# Interface mutations in a minibinder against UPF0102 protein GXZ70_06230

A phenylalanine on one strand of UPF0102 protein GXZ70_06230 lines a pocket beside a lysine-rich helix. This pocket and a histidine-rich edge strand form part of the site covered by a 70-residue minibinder. All structures here are modeled, and every effect on binding is a prediction drawn from them.

Target sequence: MSIGSYGEDLAERFLINKGYKILERNFRCRLGEIDIIAMDGTVLVFIEVKTRRNQKFGLPCEAITSEKFRHLKKAATYYAMVSSMETYDMRIDVIEILIKGGKHYLHHLENAQR

Starting binder: MRRRDGDLSPAERRFLRLYRRFSDPELNGGREPRRPPWVFIDIDARTGEVRFYPSEEAMEEARRERRRRQ

Backbone model:
Amino acid sequence: MSIGSYGEDLAERFLINKGYKILERNFRCRLGEIDIIAMDGTVLVFIEVKTRRNQKFGLPCEAITSEKFRHLKKAATYYAMVSSMETYDMRIDVIEILIKGGKHYLHHLENAQR
Amino acid sequence: MRRRDGDLSPAERRFLRLYRRFSDPELNGGREPRRPPWVFIDIDARTGEVRFYPSEEAMEEARRERRRRQ
């Protein structure tokens, strides 16, 4: 299992524990890719998962590039259309997983889109 | 070169309308970014069970409680 897949598994478990309903993993289309798609109550949430090793604990969450957000929004828009979920409120979240010294930390940035 | 709305297909209009709604905080519930504190992940080496805690202290306390129940 790659470090990225490991991080996505942890993120999914975290979201389930937080009460989200997981709809899809690793959605891909010509417009982009989405790591996790879930429902937070009535909100359709598109999650980007970032897994990092040996970075300093406590640093601010680095923003995803404007280009990456554009791709995420386009892929998310496409997903909502083909899944007939256009009427839901939507947001993009980032989950960061830091692995340092054998310890695992998670940061969930809600509504990280710009 | 920018296309006008009149030149768009019905599918392109539908996509663009949803994309614009998605990108507009007022139309999409006016949500503000939320940055909660870091969460601590405890992975049980024996079972593979994954648990989440708000602090290292909470995690260690839960570990002690689980040992007592064995």
């Amino acid at each position: 299992m790659s470090i990225g897949s490991y991080g996505e598994d942890l993120a999914e478990r975290f979201l389930i524990n937080k009460g989200y309903k997981i709809l899809e993993r690793n959605f891909r289309c010509r417009l982009g890719e989405i790591d996790i798609i879930a429902m937070d109550g009535t909100v359709l949430v598109f999650i980007e998962v970032k897994t990092r090793r040996n970075q300093k604990f406590g640093l601010p969450c680095e923003a995803i590039t404007s280009e990456k957000f554009r791709h995420l929004k386009k892929a998310a828009t496409y997903y909502a259309m083909v899944s007939s979920m256009e009427t839901y409120d939507m947001r993009i979240d980032v989950i960061e997983i830091l692995i340092k010294g054998g310890k695992h930390y998670l940061h969930h940035l809600e509504n990280a889109q710009r | 070169m920018r296309r006008r709305d009149g030149d768009l297909s019905p599918a392109e209009r539908r996509f663009l309308r949803l994309y614009r709604r998605f990108s507009d905080p007022e139309l999409n519930g006016g949500r503000e970014p939320r940055r909660p504190p870091w969460v601590f992940i405890d992975i049980d080496a024996r079972t593979g069970e994954v648990r989440f805690y708000p602090s290292e202290e909470a995690m260690e306390e839960a570990r002690r409680e689980r040992r007592r129940r064995q």

The binder's first helix lies along target Lys73 to Met81, with binder Phe22 reaching the pocket at target Phe46. A loop follows target His107 to Asn111, and binder Val39 and Ile41 pair with the edge strand. Each mutant is built on the current lead, initially the starting binder, and compared with it.

## F22N/R35Q

With F22N/R35Q, predicted binding suffers greatly. Binder Phe22 contacts target Phe46, Ala76, Met90 and Ile92, while binder Arg35 lies against target His107 and Leu109. The mutant cannot be placed reliably. A small polar asparagine plausibly suits the hydrophobic pocket poorly, though either mutation could be responsible.

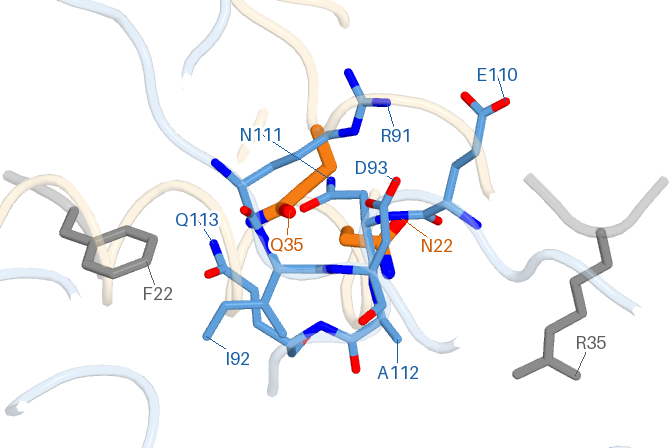
F22N/R35Q overlaid on the earlier pose near target Arg91, Ile92 and Asn111, with old side chains gray, new ones orange and target residues blue. The close-ups each come from a single predicted structure, whose polar contacts are dashed; the text goes by what most predictions agree on, which may be fewer bonds.

## R35W/I41N

The binder with R35W/I41N should bind far less avidly than the current lead. Its position on the target is uncertain. Binder Ile41 normally covers target His104 and Leu106, and asparagine, less hydrophobic and a poorer strand former, may weaken that pairing. Tryptophan's bulk at position 35 could also contribute.

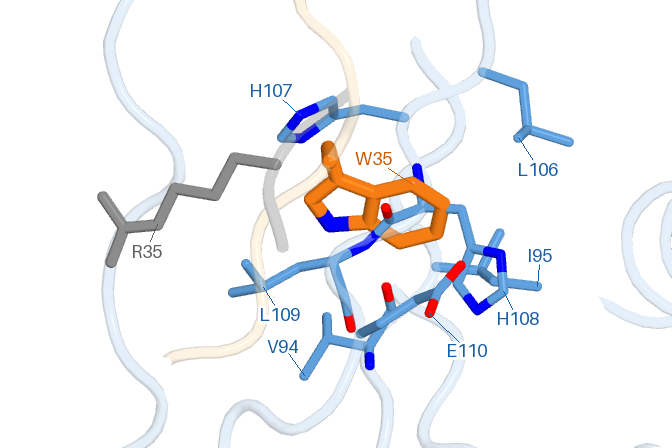
R35W overlaid on the earlier pose near target His107, His108 and Leu109.

## S23R/I43M

As for S23R/I43M, the modeled binder ends up binding worse. Binder Arg23 makes a backbone hydrogen bond to target Gln113, and binder Met43 reaches target Tyr6 as well as His104. However, binder Leu18 and Asn28 lose their contacts with target Met90, which may outweigh these gains.

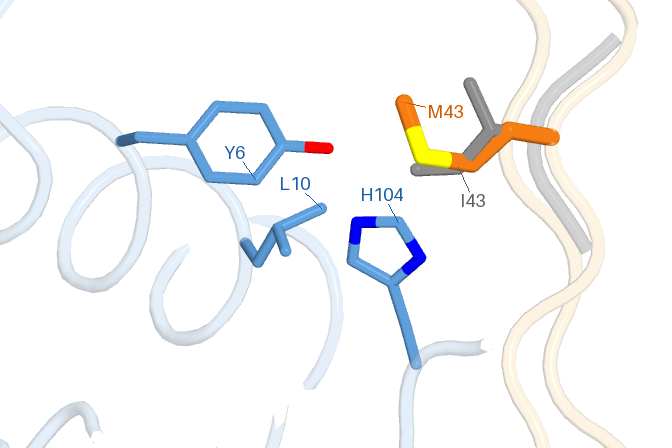
I43M beside target Tyr6, Leu10 and His104.

## Y19M/N28H/P36E

Against the current lead, Y19M/N28H/P36E likely ties on binding. Binder Met19 retains tyrosine's contacts with target Lys73, Lys74 and Thr77. Binder His28 trades target Asp89 and Met90 for hydrogen bonds to Asn111 and Gln113. Binder Glu36 adds a backbone bond to target His108 but brings negative charge near Glu110, so gains and losses may cancel.

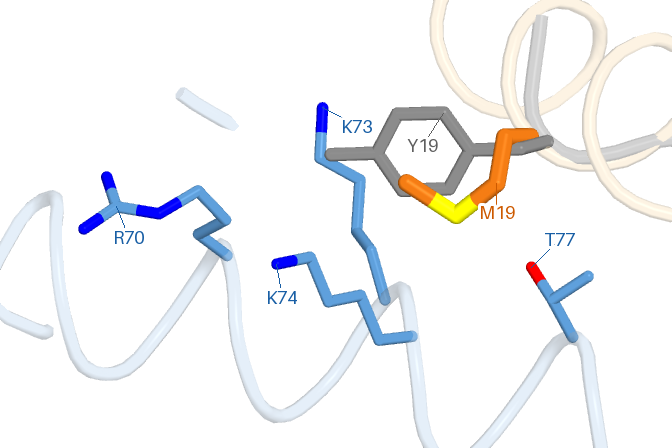
Y19M beside target Lys73, Lys74 and Thr77.

## N28L/I41T

N28L/I41T is probably a much worse binder. The model yields no dependable arrangement. Leucine cannot reproduce the hydrogen bond from binder Asn28 to the backbone of target Met90, and threonine offers target His104 and Leu106 less hydrophobic surface than isoleucine. Both polar replacements at binder position 41 fare badly, but neither is tested alone.

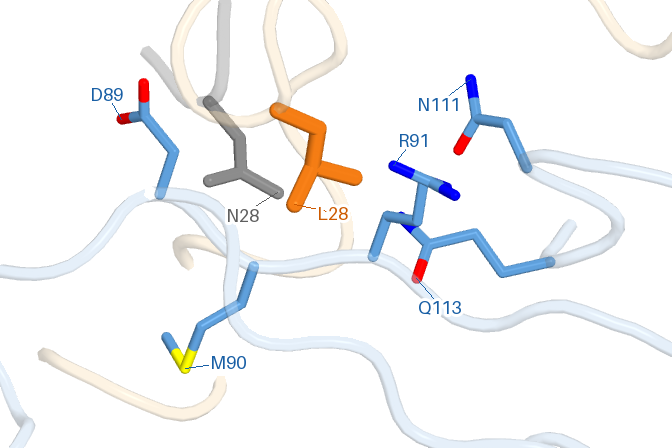
N28L near target Asp89, Met90 and Arg91.

## L18W/Y19R/F22M

The set L18W/Y19R/F22M is predicted to underperform the current lead. Its docking is unresolved, leaving only inference. Tryptophan may crowd the space binder Leu18 occupies between target Thr77, Glu86 and Met90. Arginine would put positive charge near target Lys73 and Lys74, and methionine removes the ring from the pocket.

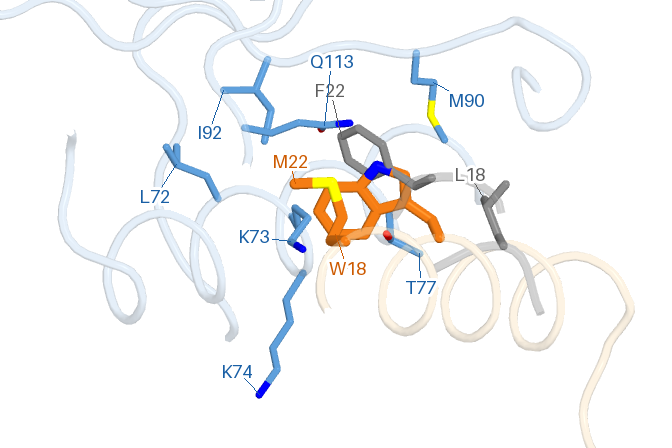
F22M and L18W overlaid on the earlier pose near target Lys73, Thr77, Met90 and Ile92.

## R2N

With R2N, predicted binding is essentially unaffected. Neither residue makes a lasting target contact from this position near the binder's N-terminus.

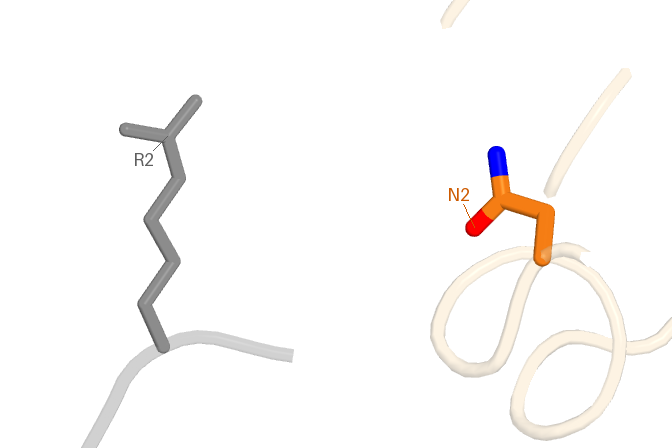
R2N, with the old binder overlaid on the new pose and no target residue close enough to draw.

## S9T/R31Q/P36L

The binder with S9T/R31Q/P36L should bind more avidly than the current lead. Binder Gln31 removes a positive charge near target Arg91 and keeps the backbone bond to Asn111. Unlike proline, binder Leu36 has a backbone NH, and it gains a hydrogen bond to target His108 and contact with Glu110. Binder Thr9 stays off the interface. The contributions cannot be separated, and all three mutations are carried forward.

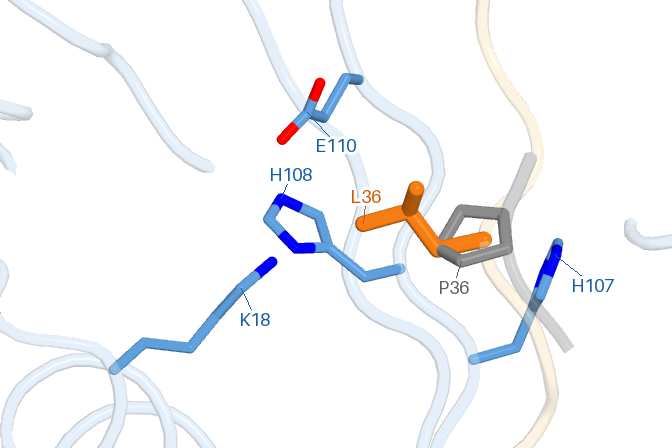
P36L beside target His107, His108 and Glu110.

## F52M

As for F52M, the binder is expected to end up binding far worse. Binder Phe52 rests against target Arg13, Phe14 and Asn17. Methionine loses Asn17, and binder Val39 loses its packing against target Leu106, although binder Phe40 gains target Phe57. This single mutation suggests that the flat, rigid ring both covers the target helix and supports the neighboring binder strand.

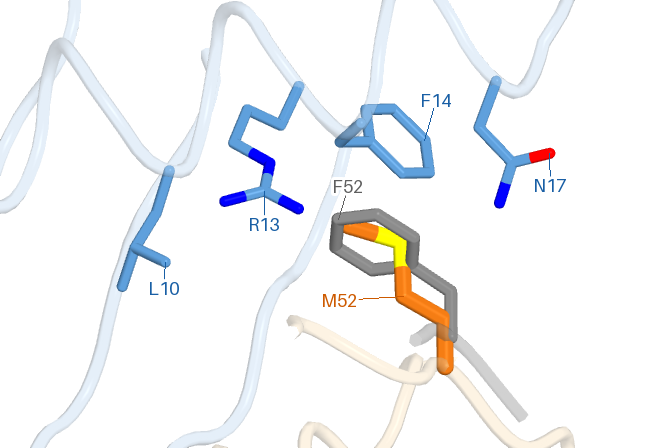
F52M beside target Arg13, Phe14 and Asn17.

## R35H

Against the current lead, R35H likely wins on binding. In that lead, binder Arg35 contacts only target His107. Histidine hydrogen-bonds to His107 and also reaches Leu109, while binder Phe40 gains target Phe57. A compact polar ring appears to fit this partly hydrophobic spot better than a long charged chain. R35H joins the lead.

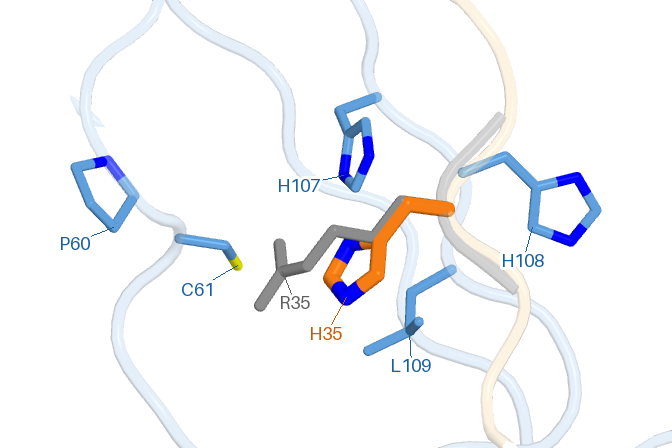
R35H beside target His107, His108 and Leu109.

## F15R/R21M/I43G

F15R/R21M/I43G is probably a far weaker binder. Binder Phe15 spans target Leu31, Lys74, Thr77, Tyr78 and Met81, of which arginine retains only Met81. Binder Met21 exchanges a hydrogen bond to the backbone of target Glu86 for contact with Met90, and binder Gly43 gives up target Leu10 and His104. Lost hydrophobic coverage at both sites is a plausible cause.

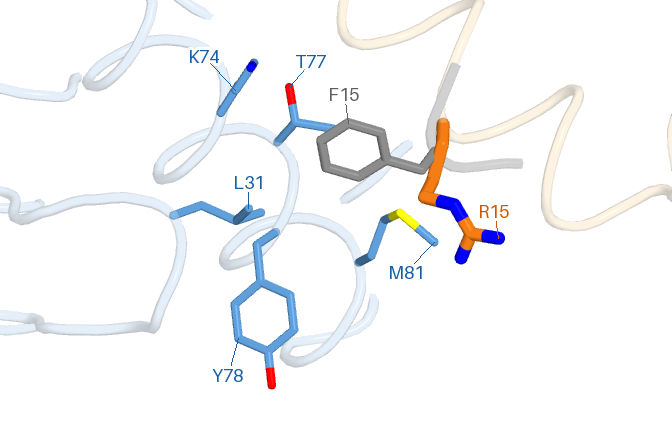
F15R beside target Leu31, Lys74, Tyr78 and Met81.

## Y19A/E32K/L36E

The set Y19A/E32K/L36E is predicted to fall short of the current lead. Binder Ala19 keeps target Thr77 but no longer reaches Lys73 or Lys74, and binder Lys32 only grazes the target. Binder Glu36 preserves the backbone bonds while facing the like charge of target Glu110. Since Glu36 also appears in a neutral mutant, the shortened side chain at position 19 may matter too.

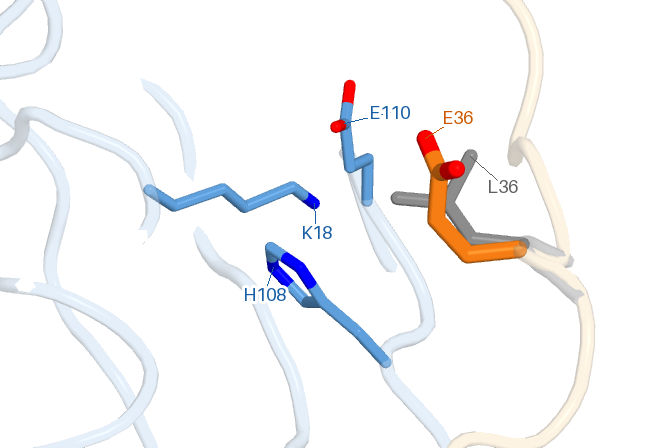
L36E near target Lys18, His108 and Glu110.

## L36R

With L36R, computed binding is about the same. Binder Arg36 keeps the backbone bonds to target His107 and His108. Its proximity to the positive target Lys18 has little apparent cost, nor does the loss of binder Arg34's salt bridge to target Glu110 or binder Phe22's contact with target Phe46. The backbone may matter more here than the side chain.

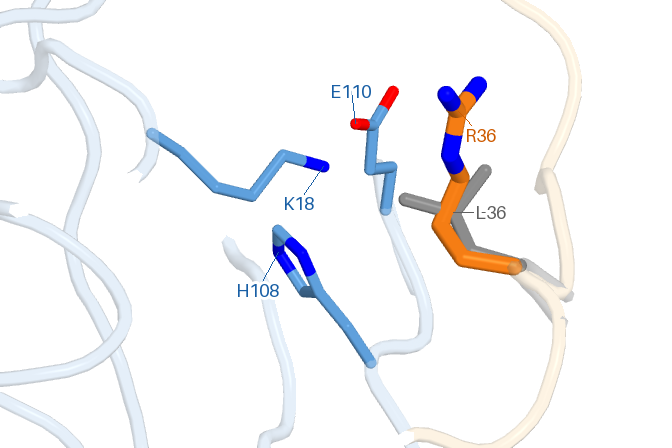
L36R near target Lys18, His108 and Glu110.

## A58E/M59W

The binder with A58E/M59W should bind less avidly than the current lead. Both positions lie in the binder's second helix and previously made no persistent target contact. Binder Trp59 now touches target Lys103, while binder Glu58 stays clear. The contacts do not explain the decline.

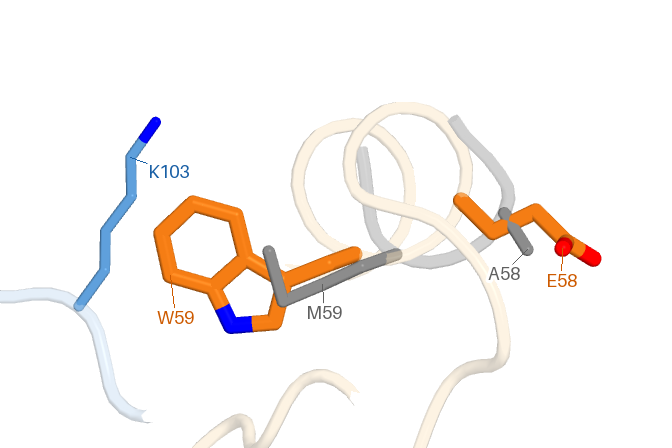
M59W and A58E near target Lys103.

## R4P/R14L/F22L

As for R4P/R14L/F22L, the modeled binder ends up binding about as well as before. Binder Pro4 is away from the interface, and binder Leu14 keeps target Met81 but loses the salt bridge to Glu86. Binder Leu22 retains target Lys73, Met90 and Ile92 without reaching Phe46 or Ala76. New hydrogen bonds, from its backbone to target Gln113 and from binder Arg21 to target Tyr88, may compensate.

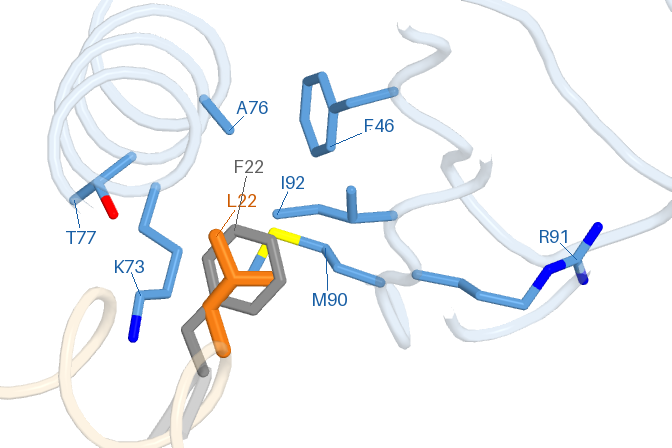
F22L in the pocket near target Phe46, Ala76, Met90 and Ile92.

## R14K/F22W

Against the current lead, R14K/F22W likely comes out ahead on binding. Binder Lys14 preserves the salt bridge to target Glu86 and contact with Met81. Binder Trp22 keeps phenylalanine's pocket contacts, extends to target Arg91 and Gln113, and hydrogen-bonds to Thr77 and the Lys73 backbone. An indole, combining a broad ring with a polar NH, plausibly suits this pocket, although F22W is not tested alone. Both mutations are carried forward.

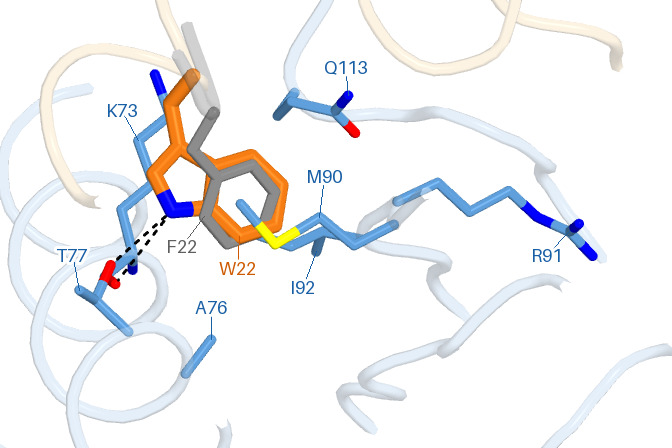
F22W beside target Lys73, Thr77, Met90 and Ile92.

## K14L/W22L/F40Y

K14L/W22L/F40Y is probably a worse binder. Binder Leu14 forfeits the salt bridge to target Glu86. Binder Leu22 loses tryptophan's hydrogen bonds and its reach to target Phe46 and Ala76, whereas binder Tyr40 keeps target Phe57 and Tyr105. The same leucine pair appears in a mutant that ties the previous lead, so the decline is consistent with undoing R14K/F22W.

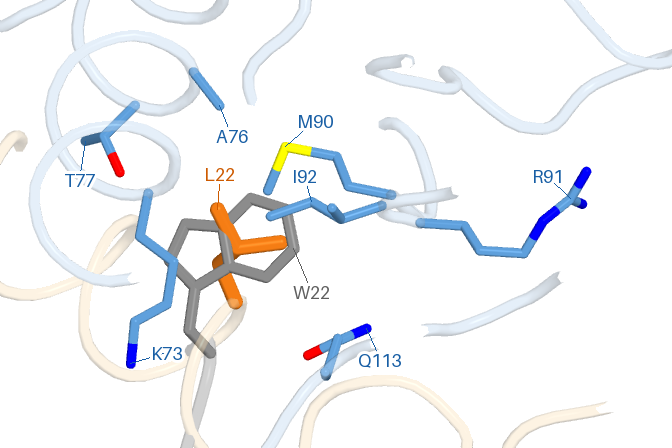
W22L beside target Lys73, Ala76, Met90 and Ile92.

## Y19F

Y19F is predicted to match the current lead. Binder Phe19 keeps target Lys73 and Lys74 and adds Thr77, while binder Gly30 loses a backbone bond to target Arg114. The tyrosine hydroxyl appears dispensable, and the lead stays unchanged.

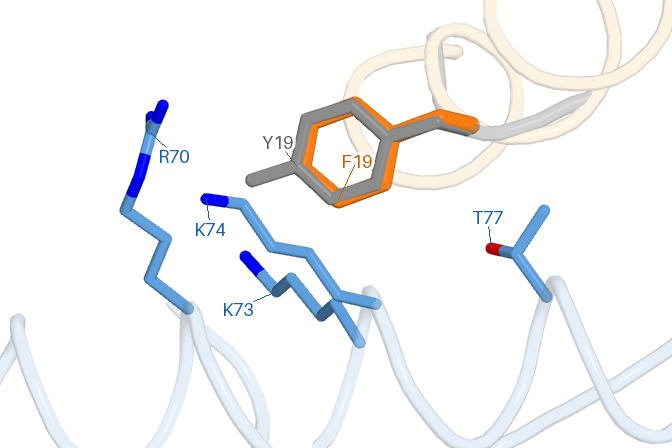
Y19F beside target Lys73, Lys74 and Thr77.

## The final design

The best design carries S9T/R14K/F22W/R31Q/R35H/P36L. It is predicted to bind far better than the starting binder, and its interface is modeled with confidence.

Final binder: MRRRDGDLTPAERKFLRLYRRWSDPELNGGQEPRHLPWVFIDIDARTGEVRFYPSEEAMEEARRERRRRQ

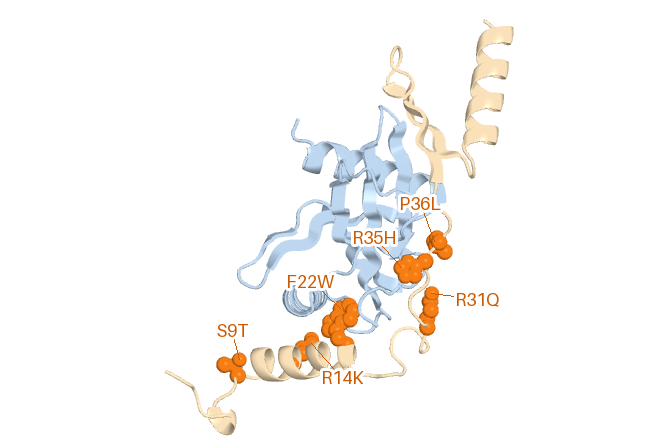
The final complex, with the target pale blue, the binder pale orange and side chains that differ from the start as orange spheres.

## What the target wants from a binder

Along the binder's first helix, the predictions favor a large hydrophobic residue at position 22, with tryptophan in the best design filling the pocket at target Phe46, Met90 and Ile92. They also favor Phe15 over target Leu31 and Tyr78, and a sizable uncharged residue at 19 against the target lysines. Lysine or arginine at 14 pairs with target Glu86, although leucine can be tolerated.

In the binder loop, the models favor histidine at 35 and, less certainly, neutral Gln31 and a residue at 36 whose backbone can bond to target His108. In the binder strands, Trp38, Val39, Phe40 and Ile41 cover the target's edge strand, while Ile43 and Phe52 cover its first helix.

The clearest change to avoid is replacing the ring of binder Phe52 with methionine. Mutants with polar residues at binder positions 15 or 41, asparagine at 22 or glycine at 43 are also predicted to bind much worse, though each of those mutations is seen only in combination.